# Recognition of UPF0260 protein Mar181_1525 by a minibinder

The binding site on UPF0260 protein Mar181_1525 mixes acidic and basic side chains with nonpolar patches and exposed backbone. A partner, here an 88-residue minibinder, must cover this surface while compensating the polar groups it takes out of water. All structures and binding effects described here are model predictions, not experimental findings.

Target sequence: MIAKRYEPFWKTVPLEQMSSDQWESICDGCGKCCLQKLQDEDTEEVFYTNLSCQQLNLTSCQCNVYETRQTKVASCITLTPDQIDEFHWLPDTCSYRVLNETKELPSWHPLVVGSHKEMLRQGLTVQHYAVNEQSVEEEDWDTHIIKWVHGMPEPYDVS

Starting binder: GEYRLRVINRDGELGITFSDPFALVGKRRFPPDLPIEIEGEEEEFFIQTIELSEEEFLELLRRVDPEAARRYLERRARRKPLKVRRVR

This is the structural model for those sequences.
């Protein structure tokens, strides 16, 4: 009984009932959703790249235009509780997806640790490997395709 | 693609990575003889990005991780372009 009174909100509040502050705090700031994606024309398989949206500041791993991102970046995904059925398309380490699927946040999550220090220590943000999309011609984007190995990028190798 | 070296300080642990799809090298301790200047060494966390030519990239990668440099050259030699389109 008493233990339920001390549980964190993300364990007891359904995603669709979270306040705006609660909802926004679920984002861990990893930056993976700001990576550009490519689709194989033959198989329709979708690949992530290490090319980031031009608005993602790679020093801070924060969006320069967060409050107006949908206006400034037409392809920007803004997650809302109404989109829970679409979370399977998010990176499998995204805290919204993980929370929805497992009812837990990762142990490194800022809400669990009290800061972003643990995820920075573990290298979990895209700032460690991403490059600004404007620095690479689109005809060369396929050389930037990555695969995820335990949530970390590896070069994609068509073997 | 563009070639980059990233110097990363994570709470006092200084490491480097190489940024190119073929040579994503994991975290390593900063080599003492690498000729780069650290801009934020007093900070709790920073990332410094250094733009490199391909030649500079290979020279530094060979110095830091010769096995990764060999794998990079092998991957580059056998790479096959994919027919892809941008997801919008």

## The basic patch and the paired strand

The mutant with Lys27 to Arg and Glu44 to Leu is predicted to bind about as well as the parent sequence, meaning the best design so far. Both positions lie in binder loops. Either side chain at 27 only grazes the target's Arg121, while Leu44 gives up a salt bridge to its Lys117, which appears dispensable in this combination.

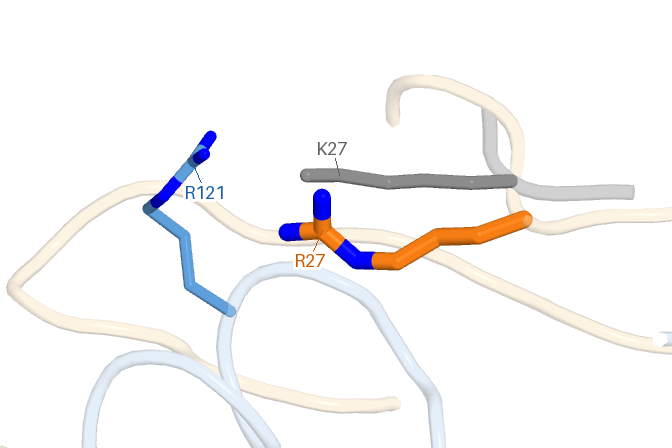
Lys27 to Arg beside the target's Arg121, with the old side chain gray, the new one orange and target residues blue. Dashes in these pictures mark polar contacts in a single prediction; only those that persist from model to model count as bonds in the text.

Where Arg85 is changed to Leu, predicted affinity drops sharply. In the binder's fifth strand, arginine hydrogen-bonds to the target's Gln39 through both backbone and side chain, and lies against Glu41. The mutant cannot be placed reliably, but leucine probably suits these polar neighbours poorly.

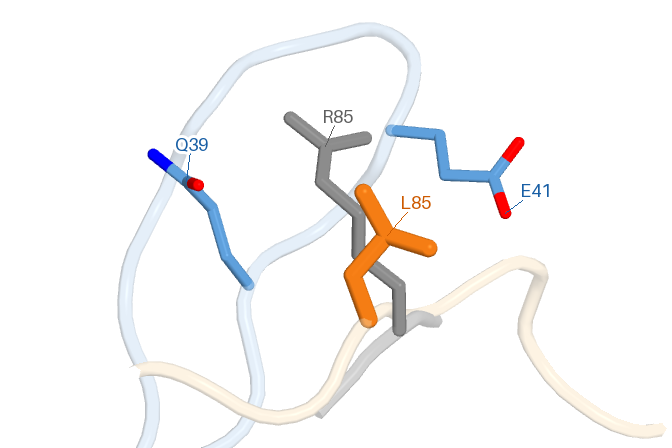
Arg85 to Leu, with the target's Gln39 and Glu41.

With Arg6 to Asp and Arg10 to Met, the modelled association deteriorates. In the parent's first strand, Arg6 hydrogen-bonds to the target backbone at Gln127 and Ala130, while Arg10 bonds to His128 and the backbone of Leu120. Neither replacement side chain can donate such bonds, but the mutant's pose is uncertain and the blame cannot be divided.

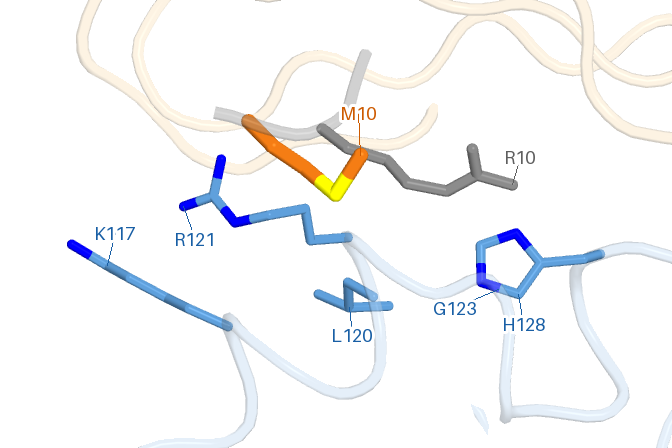
Arg10 to Met, near the target's Leu120, Arg121 and His128.

Given Arg78 to Ser and Val84 to Gln, the mutant is expected to bind less well than the parent sequence. Arg78, in the binder's second helix, scarcely reaches the target, whereas Val84 in the fifth strand rests on its Leu38 and Gln39. Polar glutamine may spoil that packing, though the edits are not separated and no dependable pose emerges.

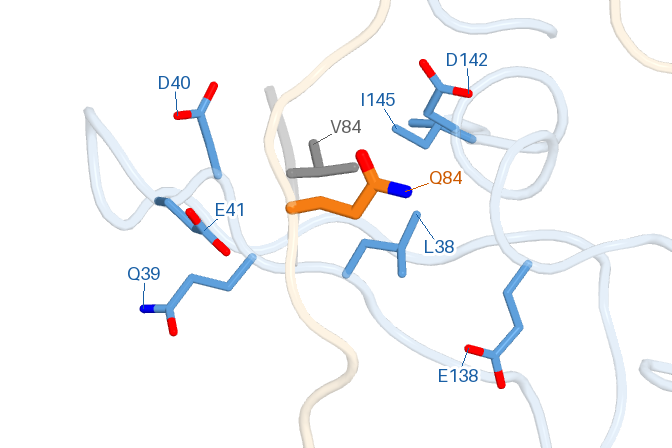
Val84 to Gln, near the target's Leu38, Gln39 and Ile145.

As for Arg78 to Tyr with Lys83 to His, predicted binding is about unchanged. Tyr78 stays peripheral. His83, in a binder loop, loses packing against the target's Glu41 but keeps the backbone hydrogen bond, which needs no particular side chain.

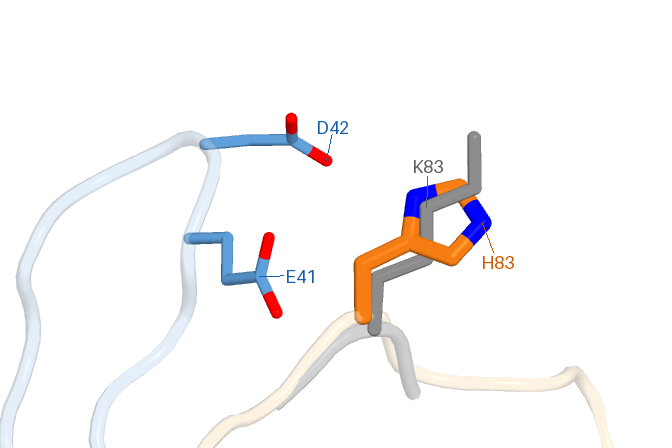
Lys83 to His, with the target's Glu41 and Asp42.

## Around the target's Leu120

Computationally, the binder carrying Phe45 to Leu binds comparably to the parent sequence. Both side chains reach from the fourth strand to the target's Leu120, suggesting that this nonpolar contact needs no aromatic ring. The starting design remains the parent.

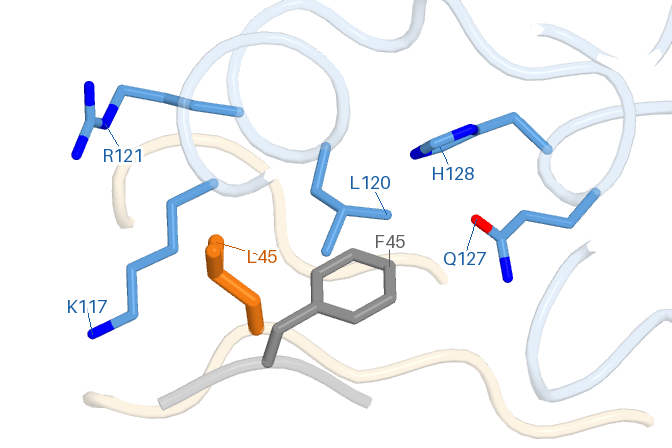
Phe45 to Leu, near the target's Lys117, Leu120 and Arg121.

The mutant with Arg10 to Val and Arg88 to Gln is a stronger predicted binder, and both edits are carried forward. Val10 gives up arginine's hydrogen bonds and nestles against the target's Lys117, Leu120 and Arg121, while the binder's Asp11 gains a salt bridge to Lys117. Valine plausibly suits the hydrocarbon stems of these basic residues without repelling their charges. Terminal residue 88 only brushes the target's Ser75 before and after, but neither edit is tested alone.

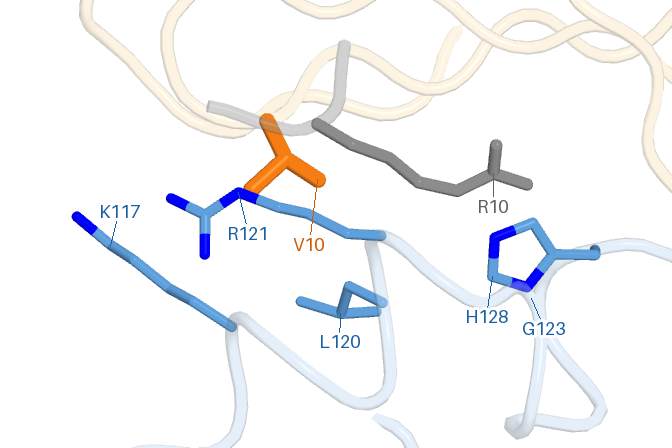
Arg10 to Val, with the target's Lys117, Leu120 and Arg121.

## Around the target's Thr143 and His144

Where Arg79 is changed to Asn, predicted affinity falls. This binder loop residue packs against the target's Thr143, which the shorter asparagine hardly reaches. Removing a positive charge near the target's Asp140 may also contribute.

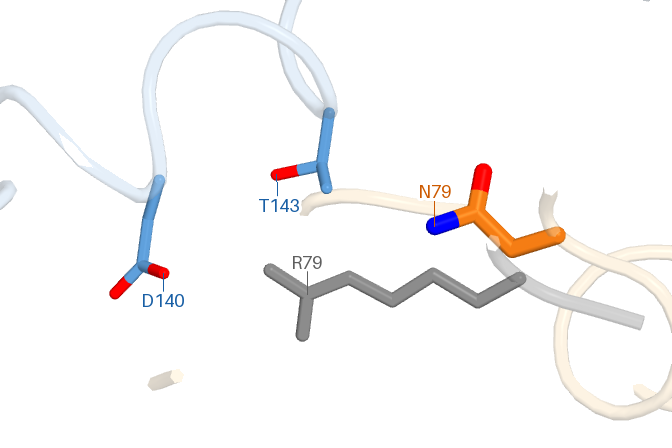
Arg79 to Asn, with the target's Asp140 and Thr143.

With Asp20 to Gly, the modelled association improves, and the edit joins the parent sequence. The aspartate, in the second strand, has no lasting target contact, and glycine only skims the target's Thr143 and His144. Nearby, however, the binder's Phe22 gains a backbone hydrogen bond with Thr143, although Arg79 loses its packing there. Removing the side chain may let the backbones approach more closely.

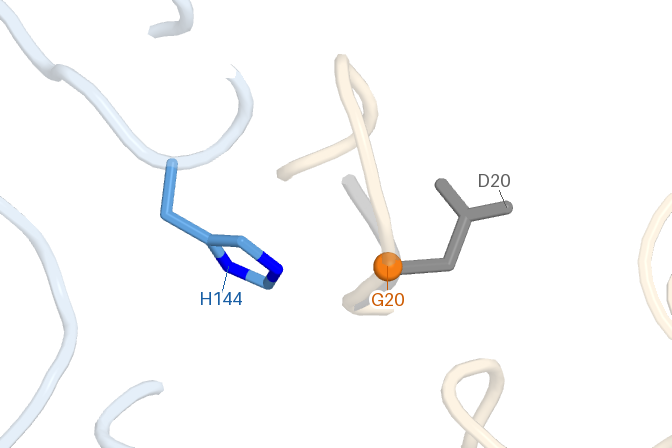
Asp20 to Gly, beside the target's His144.

Given Gly20 to Leu, the mutant is expected to fall far short of the parent sequence in binding, so glycine stays. Leucine finds no stable partner, and the small contact changes elsewhere do not explain so large a loss. Since both aspartate and leucine fare worse than glycine, limited room or backbone geometry seems a likelier cause than charge alone.

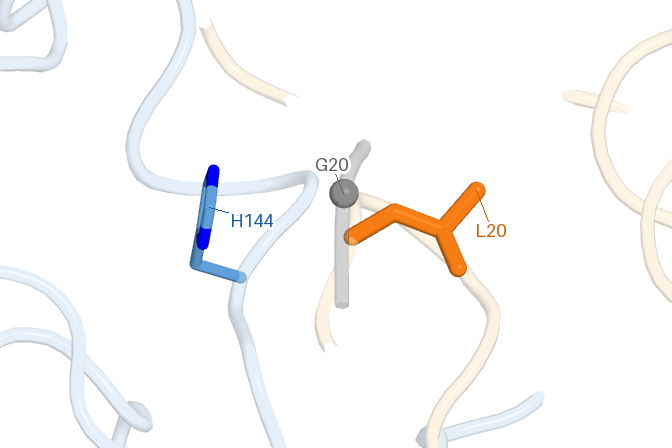
Gly20 to Leu, beside the target's His144.

## The target's tail and the His128 surface

As for Lys80 to Arg, the mutant is predicted to bind much like the parent sequence, and the edit is not kept. This loop position stays at the fringe of the target's tail, near Val158. A new salt bridge from the binder's Arg78 to the target's Asp157 brings no evident benefit.

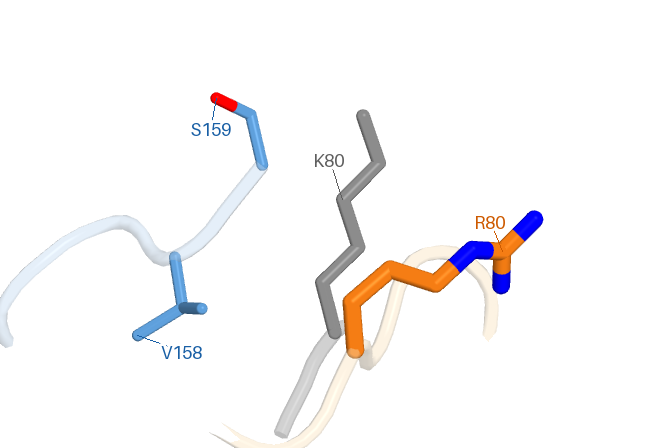
Lys80 to Arg, with the target's Val158 and Ser159.

Computationally, the binder carrying Ile8 to Tyr binds on a par with the parent sequence, which keeps isoleucine. Either first-strand side chain lies against the target's His128, so the larger ring apparently adds little.

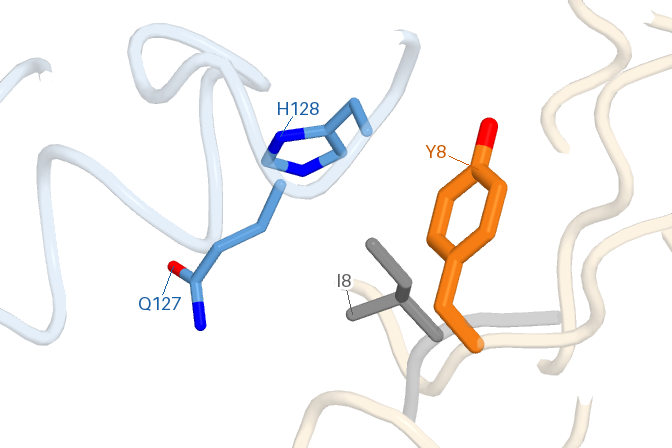
Ile8 to Tyr, with the target's Gln127 and His128.

The Lys27 to Pro mutant is a stronger predicted binder and becomes the parent sequence. Lysine, which by this stage hydrogen-bonds to the backbone of the target's Arg121, gives way to a ring that rests on His128 and Met152. The binder's Ile8, Val10 and Thr17 also gain packing. Proline may supply a compact nonpolar surface and steady the loop, which the earlier arginine would be unlikely to do.

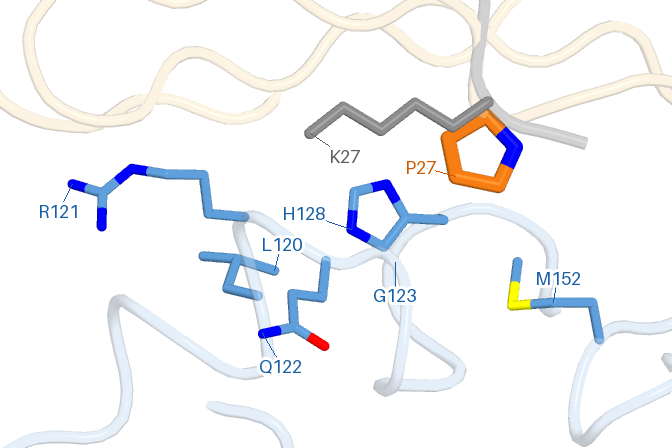
Lys27 to Pro, near the target's Arg121, His128 and Met152.

## The acidic patch and its surroundings

Where Ile8 to Arg and Arg86 to Lys are made together, predicted affinity declines, and neither is kept. Arg8 retains contact with the target's His128 but loses Leu120 and Gln127. In the fifth strand, Lys86 still meets the target's Trp141 and Glu138 but loses the salt bridge to Glu133, perhaps because it lacks arginine's broad guanidinium group. Either edit could be responsible.

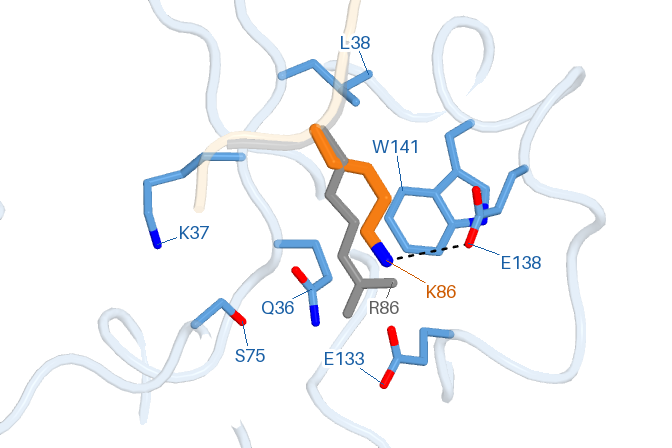
Arg86 to Lys, with the target's Glu133, Glu138 and Trp141.

With Glu2 to Thr, the modelled association seems to hold, and the parent sequence stays as it is. Neither residue engages the target persistently from this loop near the binder's amino terminus, which probably explains the tolerance.

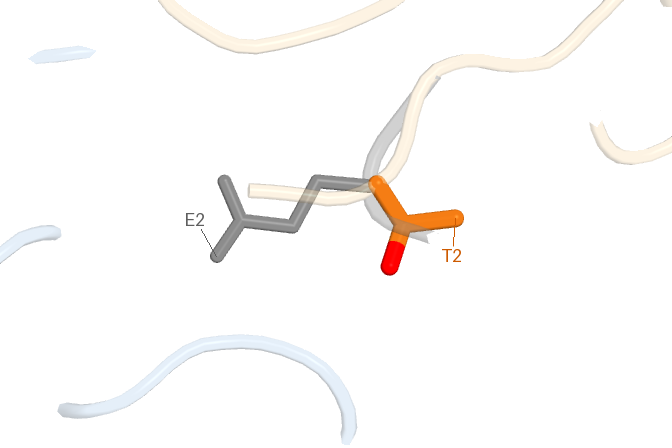
Glu2 to Thr, with no target residue close enough to be drawn.

## What the site asks of a binder

The best design carries Arg10 to Val, Asp20 to Gly, Lys27 to Pro and Arg88 to Gln, and is predicted to bind far better than the start, with a confidently modelled interface.

Final binder: GEYRLRVINVDGELGITFSGPFALVGPRRFPPDLPIEIEGEEEEFFIQTIELSEEEFLELLRRVDPEAARRYLERRARRKPLKVRRVQ

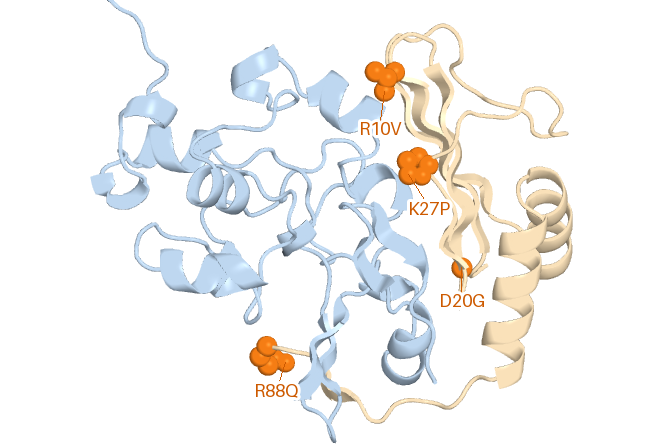
The final complex, with the target pale blue, the binder pale orange and side chains that differ from the start as orange spheres.

The predictions favor a binder whose residues 83 to 87 pair with the target backbone from Lys37 to Glu41. Here Val84 supplies nonpolar packing, Arg85 bonds to the target's Gln39, and Arg86 bridges its Glu133 and Glu138. Nearby, Arg79 offers a long, positive side chain to the target's Asp140 and Asp142.

Around the target's Leu120 and His128, they favor compact nonpolar residues at binder positions 10 and 27, with aliphatic or aromatic side chains at 8 and 45. The binder's Arg6 and Thr17 hydrogen-bond to the target backbone, and its Asp11 and Glu13 complement the basic patch. Position 20 does best as glycine.

The clearest things to avoid are bulk at 20, leucine at 85 and a short, neutral residue at 79. Paired edits also cast doubt on aspartate at 6, arginine at 8, methionine at 10, glutamine at 84 and lysine at 86.